Researcher: The target is a response regulator from Actinomycetaceae, with this sequence: MIRVALVDDQALVRSGLRIIVNTADDMEVVAEGANGLEALDIARSARPDVICMDIEMPVKDGLSAAREIVDECADSGPEIIMLTTFGDDYYVVDAVSAGISGFLLKTCRPEELLDAIRRVAEGKAILDDDVTRIVMNAMRQRSEGARGESGTRGSEMDAGHALDPRQALKAANVTDREREVLELLAAGHTNAEISEALFVSESTVKTHVSSLLRKVHARDRIQLVVWAHAHGIRPRS

The starting design is an 82-residue minibinder: MKKSEKLVRYMLEHMKEILEELKNTGNSEQEFDSYGWVFRFFEDMLEDLVKDNPELNKEFQKLKEEFKEPKEKYKEEQEKKN

A model of the two together, with the target as the first chain:
């Protein structure tokens, strides 16, 4: 029995989602909240397996609450699924960086919501192809924006700290082969495309991706892409 | 049958509440995105559940028809912003 909490400031949305979740035989809604502070209380007291949480809420927003829950509960906390609209694509990168378990658009079908809850309860991440493309585009725009900033303050001080990819790779014990995989992965290539580009099997690529996930403490492929962009690790071609 | 009919009627009533909320407020785009999403959840679930009950199916189809106006209004507002 998967124990689910629902957090959304709109009562009709929250009650509608409760009806949907409670139609499934393998899950139940055990707590509800209307803002990010209540989400924190739920994580501490009800200790659900999964929290489905809206991003934009009064008092404390869902992204802020998700970060605090992850920080306070670490590996023992609930899995978190963020719910969002199309206009929130730049929040996706920040949410993935906060270590959330899944991200769903408020256009998904009811079966997709129930399946996402099941999958994150099993320890899997839920980011579909559309969300993956949003993350990739947002990371590209942030990288181009940082490069386009010609201010003396930002370029000189933060570039050495934030954009020193050699130091980040060395600190994480990333090998030269793993770096080549990471650069292509950050460019949006599939394992099959990486396999072709580097003349190795897809099984070898998967092994390198698994090693990279472990070394940078990324939960999934998308967090690995976010890590690469945050440290200025970009494809050379 | 009694259990599933009770659930269907509850969902239909919830759809009515959503439509009333959408009509009574100068709804923000954010409210339509969330309320409309839940409305479409119930649309998806009810489509097969009401097929064999003409009374419930008639009510369901009426609610779907009523949803078209706020849906088209929202689409027009989004297109103007682009």
């Amino acid at each position: 029995m998967i124990r689910v909490a629902l957090v959304d400031d709109q009562a009709l949305v929250r009650s509608g989602l409760r009806i949907i979740v409670n139609t499934a035989d393998d899950m139940e809604v055990v707590a509800e909240g209307a803002n990010g502070l209540e989400a924190l209380d739920i994580a501490r007291s009800a200790r659900p397996d999964v929290i489905c949480m809206d991003i934009e809420m009064p008092v404390k927003d869902g992204l802020s609450a998700a970060r605090e829950i992850v920080d306070e509960c670490a590996d023992s906390g609930p899995e978190i699924i963020m719910l969002t609209t199309f206009g929130d694509d730049y929040y996706v990168v920040d949410a993935v960086s906060a270590g959330i378990s899944g991200f769903l658009l408020k256009t998904c079908r009811p079966e997709e919501l129930l399946d996402a809850i099941r999958r994150v309860a099993e320890g899997k991440a839920i980011l579909d192809d559309d969300v993956t493309r949003i993350v990739m585009n947002a990371m590209r725009q942030r990288s181009e924006g940082a490069r386009g900033e010609s201010g003396t303050r930002g370029s000189e001080m933060d570039a050495g700290h934030a954009l020193d990819p050699r130091q980040a790779l060395k600190a994480a014990n990333v090998t030269d082969r793993e770096r080549e995989v990471l650069e292509l992965l950050a460019a949006g290539h599939t394992n099959a495309e990486i396999s072709e580009a580097l003349f190795v099997s897809e099984s070898t690529v998967k092994t390198h991706v698994s090693s990279l996930l472990r070394k940078v403490h990324a939960r999934d492929r998308i967090q690995l892409v976010v890590w690469a962009h945050a440290h200025g690790i970009r494809p050379r071609s | 049958m009694k259990k599933s009919e009770k659930l269907v009627r509850y969902m239909l009533e919830h759809m009515k509440e959503i439509l009333e909320e959408l009509k009574n407020t100068g709804n923000s785009e954010q409210e339509f995105d969330s309320y409309g999403w839940v409305f479409r959840f119930f649309e998806d679930m009810l489509e097969d559940l009401v097929k064999d009950n003409p009374e419930l199916n008639k009510e369901f189809q009426k609610l779907k028809e009523e949803f078209k106006e706020p849906k088209e209004k929202y689409k027009e507002e989004q297109e103007k912003k682009n």

Where do they meet?

Modeller: Binder helices 1 and 2 lie against a target helix bearing L12, V13, S15, G16, L17, I19, I20 and T23. Helix 2 also reaches target Q10, L83, T85, the stretch from K106 to P110, and L113. The site is largely hydrophobic, with polar and charged edges. Every structure here is a computed one, as is every verdict on whether binding rises, falls or holds, and nothing is measured.

Researcher: Take L7H. In binder helix 1, L7 only grazes target I19 and T23.

Modeller: It is predicted to be tolerated. The histidine makes no lasting contact, but the leucine probably offers little to lose. The starting design remains the parent sequence, the best so far, on which each variant is built.

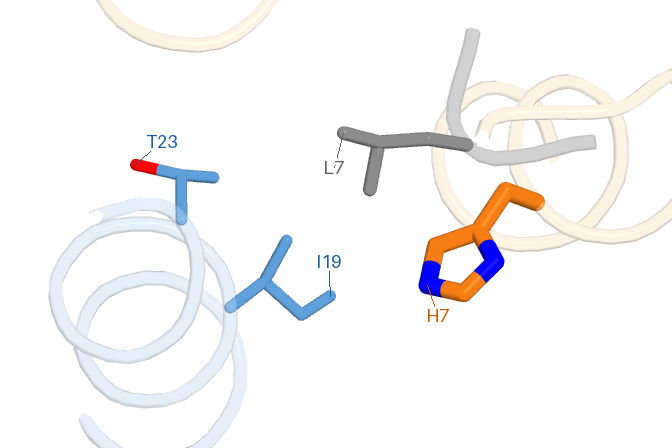
L7H near target I19 and T23, with the old side chain gray, the new one orange and target residues blue. These views use one predicted model apiece and draw its polar contacts as dashes; only those that persist from model to model count as bonds in the text.

Researcher: What about D44P? That aspartate in helix 2 forms a salt bridge with target R109 and rests on P110.

Modeller: Predicted binding is far weaker, and the model cannot place the binder with confidence. Proline lacks a backbone amide hydrogen and tends to kink helices, so the likely cause is distortion of helix 2. We keep D44.

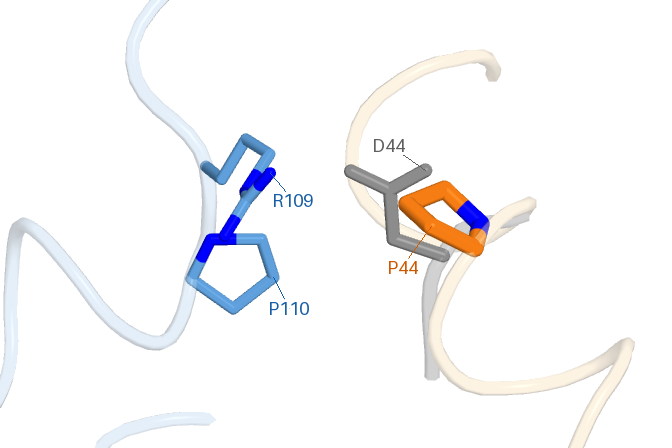
D44P beside target R109 and P110.

Researcher: D33, earlier in that helix, leans on target T85. How does D33E fare?

Modeller: Predicted binding is essentially unchanged. Glutamate has the same charge and also touches T85, so its extra length seems immaterial. The parent sequence stands.

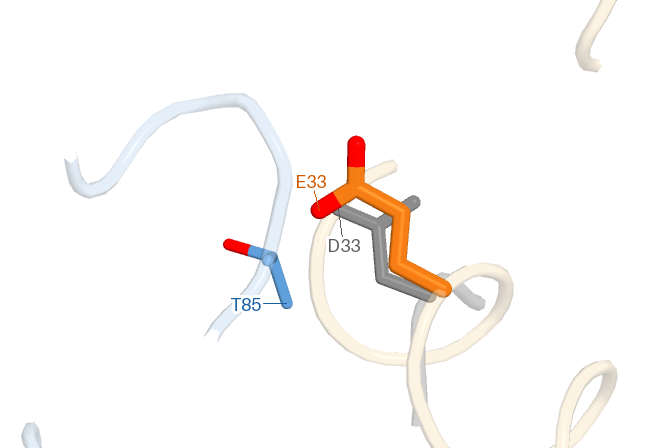
D33E beside target T85.

Researcher: Consider N27L/E31Q/M45R. Binder N27 is in a loop with no stable target contact. In helix 2, E31 brushes target Q10, and M45 lies against I20, T23 and P110.

Modeller: This variant is predicted to bind more tightly and becomes the parent sequence. L27 still makes no stable contact. Q31 settles against target Q10 with a backbone hydrogen bond, while R45 keeps the I20 contact and hydrogen-bonds to T23. Binder D33 loses touch with T85. The new polar contacts may help, but with the replacements arriving together, none can be given the credit.

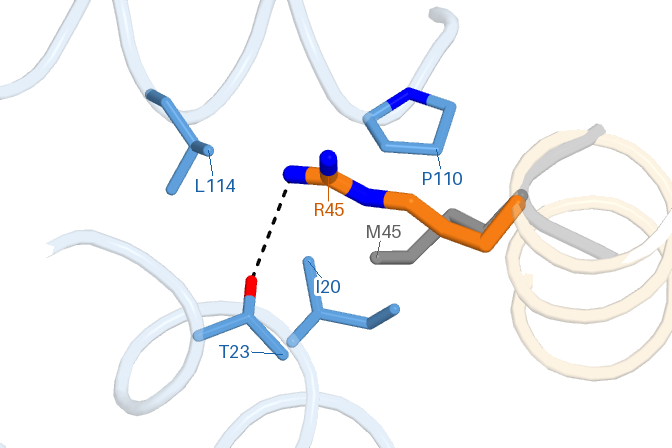
M45R among target I20, T23, P110 and L114.

Researcher: And Y35L? This helix 2 tyrosine sits on target L12 and V13.

Modeller: The variant is more likely to bind, by the model, so L35 is carried forward. Leucine touches the same residues, so the contacts alone don't explain the gain. Perhaps a compact aliphatic side chain fits this aliphatic patch better, and leucine also favors a helical backbone.

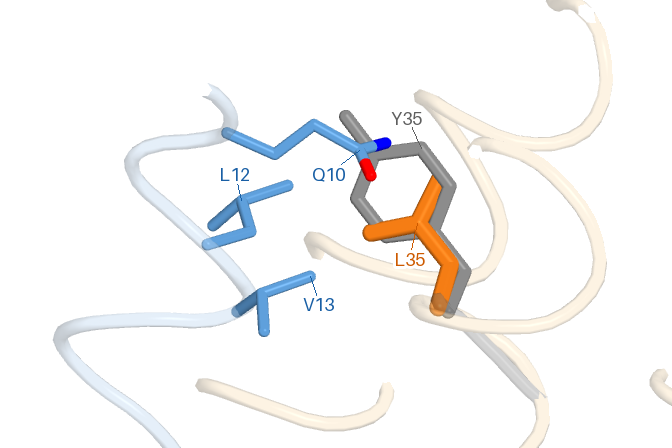
Y35L near target Q10, L12 and V13.

Researcher: In this parent sequence, binder R45 hydrogen-bonds to target T23 and has a salt bridge with E111. What does R45Q do?

Modeller: It makes no real difference to predicted binding, and R45 stays. Glutamine gives up those polar contacts and lies against target I20 instead. Either that packing compensates, or the polar contacts are worth little at an edge where water competes for them.

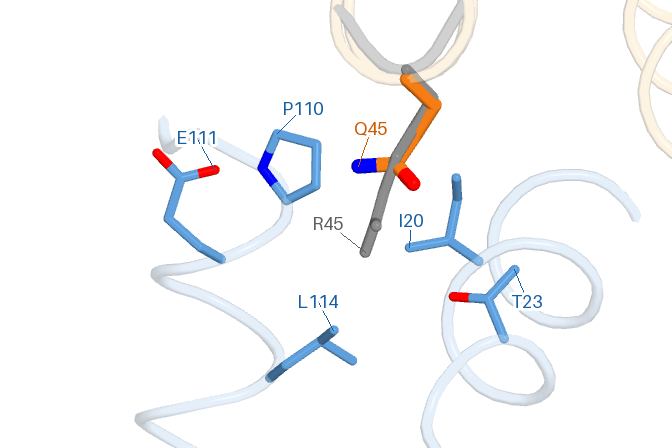
R45Q among target I20, T23, P110, E111 and L114.

Researcher: What of S4K/E47D/N82Q? These are in binder helix 1, helix 2 and the C-terminal tail, and none has a persistent target contact.

Modeller: The combination is predicted to be tolerated, and the parent sequence is unchanged. The new residues stay off the target too. Binder R45 loses its hydrogen bond to T23, another hint that this bond is dispensable.

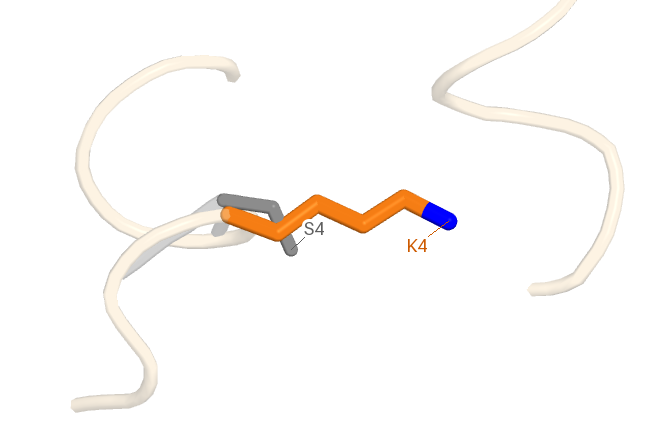
S4K, with no target residue close enough to be drawn.

Researcher: Return to binder D44, with its salt bridge to target R109 and its contact with P110. What happens with D44L?

Modeller: Predicted binding holds about level, so D44 is retained. Leucine cannot form the salt bridge, but it packs against both R109 and P110. The charge therefore looks optional, which supports the idea that proline's problem lies in the backbone.

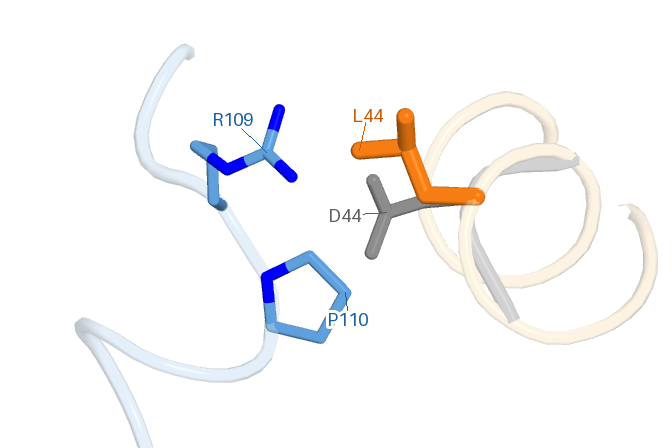
D44L beside target R109 and P110, with the old binder laid onto the new pose.

Researcher: Binder S34, in helix 2, touches target K106 and hydrogen-bonds to it. How about S34Y?

Modeller: By the model, this variant is much less likely to bind, and no reliable bound arrangement emerges. Serine is small and sits close to the target, so a tyrosine ring probably has no room and may disrupt the hydrogen bond too. S34 stays.

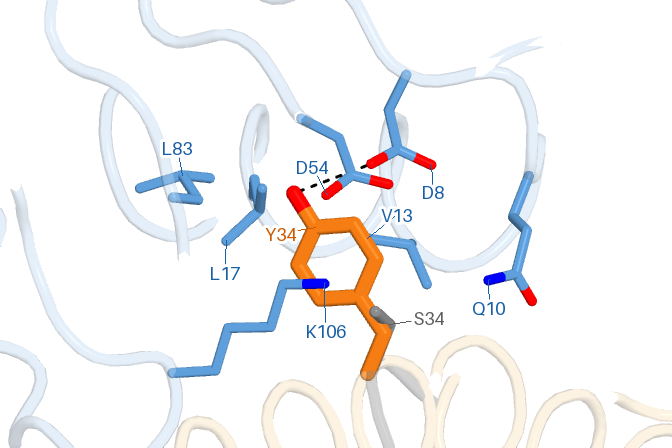
S34Y with nearby target residues, including Q10, V13, L83 and K106.

Researcher: Then F42R. This helix 2 phenylalanine covers target G16, I19 and I20.

Modeller: The replacement is predicted to be severely damaging and is dropped. Arginine touches G16 and I19 and hydrogen-bonds to the G16 backbone, but loses I20. Helix 1 is affected too: binder M11 leaves I19, and H14 loses its packing on L12 and its hydrogen bond to S15, although binder I18 now reaches L12. A charge on this hydrophobic patch is probably costly and appears to unsettle its neighbours.

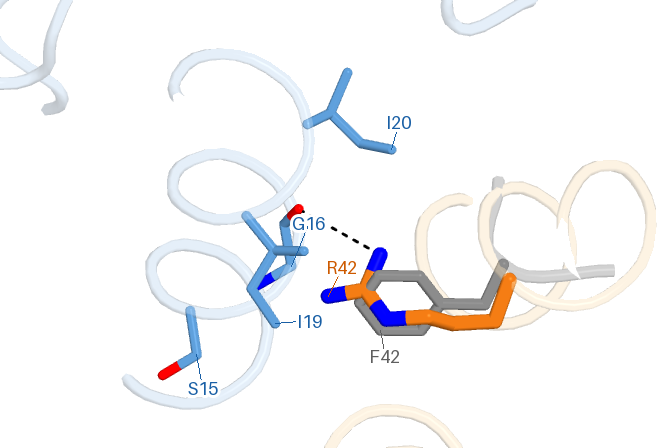
F42R against target S15, G16, I19 and I20.

Researcher: Binder E21, in helix 1, rests against target L12. What is the effect of E21N?

Modeller: There is little change in predicted binding, and we keep E21. The shorter, neutral asparagine still touches L12, suggesting that this contact does not depend on charge.

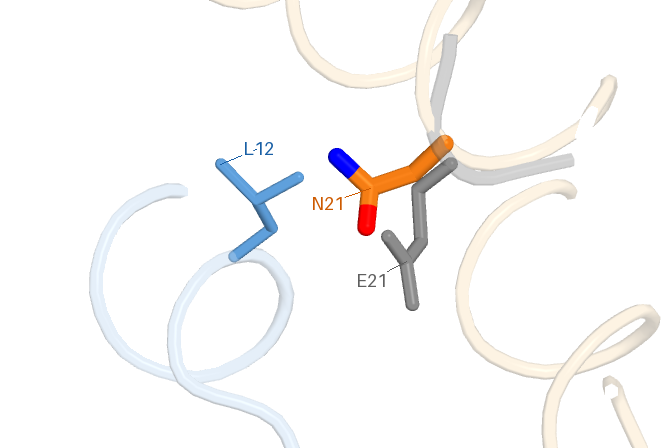
E21N beside target L12.

Researcher: Binder Q31 lies against target Q10 and makes a backbone hydrogen bond with it. And with Q31R?

Modeller: The variant is about as likely to bind, by the model, so Q31 remains. Arginine preserves those contacts and adds a salt bridge with target D9, while binder I18 comes against L12. The extra contacts bring no clear gain, perhaps because an exposed ion pair barely repays the cost of shedding water and fixing a flexible side chain.

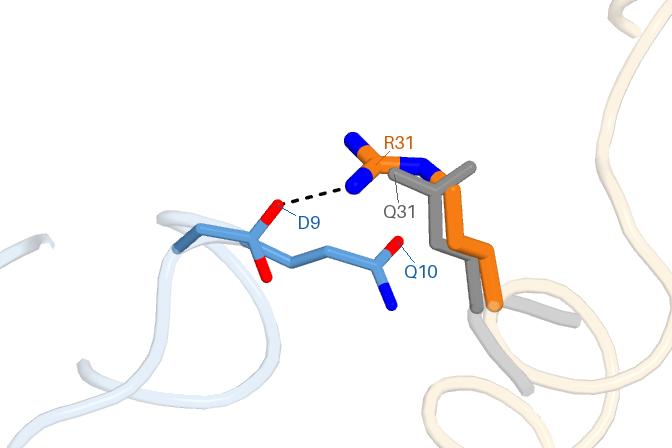
Q31R beside target D9 and Q10.

Researcher: Take H14S/W37Y/F42W. Binder H14, in helix 1, touches target L12, S15, G16 and I19, with hydrogen bonds to S15 and to the backbone of L12 and G16. In helix 2, W37 fits among L17, L83, K106, T107 and C108, hydrogen-bonding to the C108 backbone. F42 covers G16, I19 and I20.

Modeller: This variant is predicted to bind far more weakly and is not kept. Its position on the target is too uncertain to read contacts from. Serine may fall short of histidine's partners, tyrosine may fill the tryptophan's pocket poorly, and tryptophan may crowd position 42. Any of these could be responsible, and the variant does not separate them.

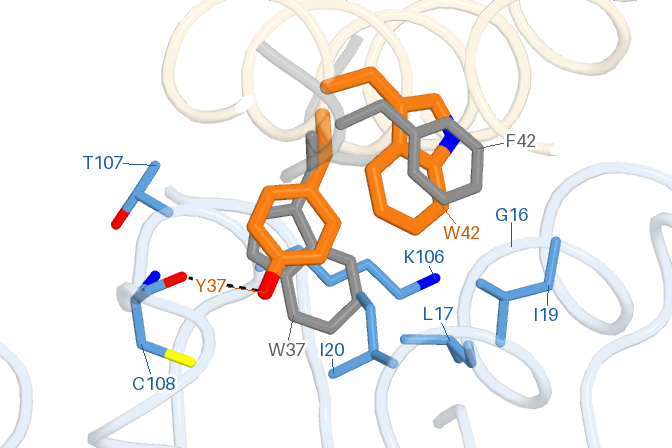
W37Y and F42W near target G16, L17, I19, I20, K106, T107 and C108.

Researcher: Binder Y10, in helix 1, leans on target I19. What does Y10Q give?

Modeller: Predicted binding is stronger, and the replacement joins the parent sequence. Glutamine also leans on I19, so the contacts offer no clear explanation. A flexible polar side chain may suit this peripheral position better than a ring.

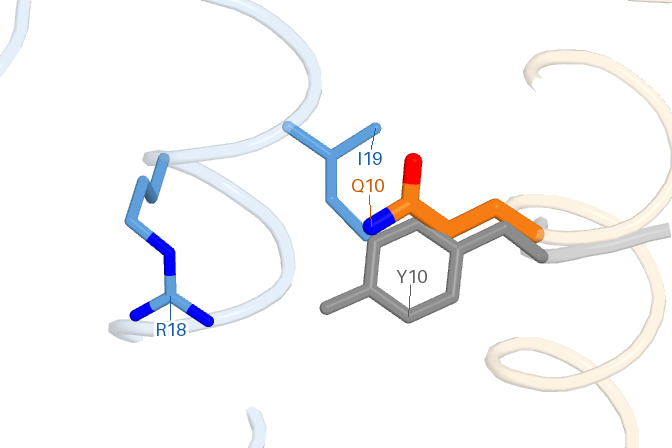
Y10Q near target R18 and I19.

Researcher: And F41M? In helix 2, F41 contacts target L17, I20, C108, R109, P110 and L113.

Modeller: It is predicted to be advantageous and is carried forward. Methionine keeps I20, P110 and L113 but gives up L17, C108 and R109. Its flexible chain may settle into this hydrophobic hollow with less strain than a rigid ring, so touching more residues need not mean a better fit.

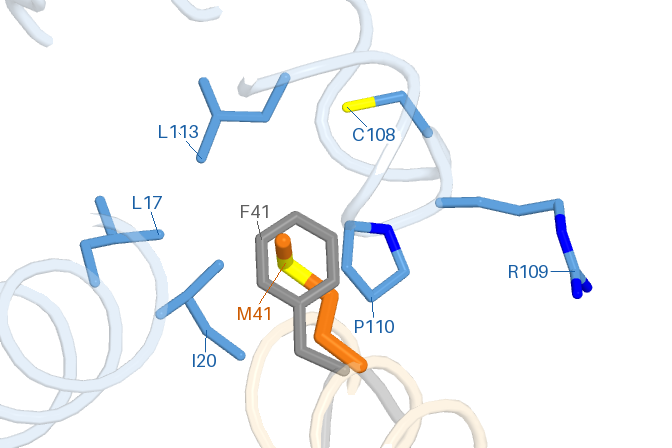
F41M among target L17, I20, C108, R109, P110 and L113.

Researcher: Which design is best overall?

Modeller: The one carrying Y10Q/N27L/E31Q/Y35L/F41M/M45R. It is predicted to bind far more tightly than the starting design, and its interface is modelled with confidence. Its sequence is: MKKSEKLVRQMLEHMKEILEELKNTGLSEQQFDSLGWVFRMFEDRLEDLVKDNPELNKEFQKLKEEFKEPKEKYKEEQEKKN

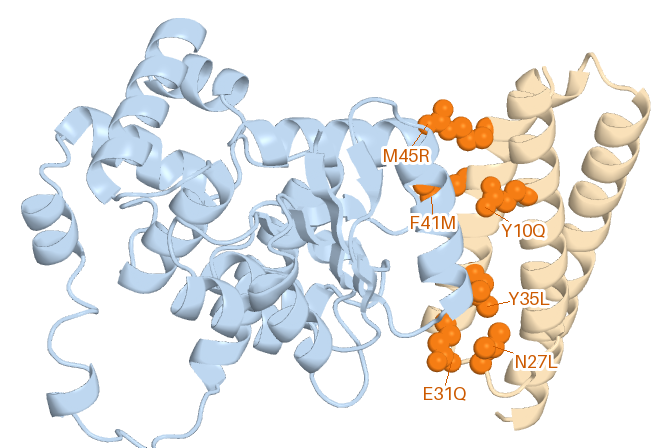
The final complex, with the target pale blue, the binder pale orange and side chains that differ from the start as orange spheres.

Researcher: So what does this target want from a binder?

Modeller: The predictions favor an unbroken helix 2 with a well-fitted hydrophobic face: binder L35 on target L12 and V13, V38 on V13 and G16, M41 on I20, P110 and L113, and F42 over G16, I19 and I20. At 35 and 41, leucine and methionine are preferred to the original rings.

Binder W37 by the target's K106 to C108 loop and binder H14 on the target helix combine packing with backbone hydrogen bonds. Both look worth keeping, though neither is varied alone. Position 34 appears to need a small residue, such as serine, that can hydrogen-bond to target K106.

At the edges, the predictions prefer glutamine to tyrosine at binder position 10 and allow alternatives at 7, 21, 31, 33, 44 and 45, where salt bridges seem to add little. They argue against proline at 44, a bulky ring at 34, arginine at 42 and the combination H14S/W37Y/F42W.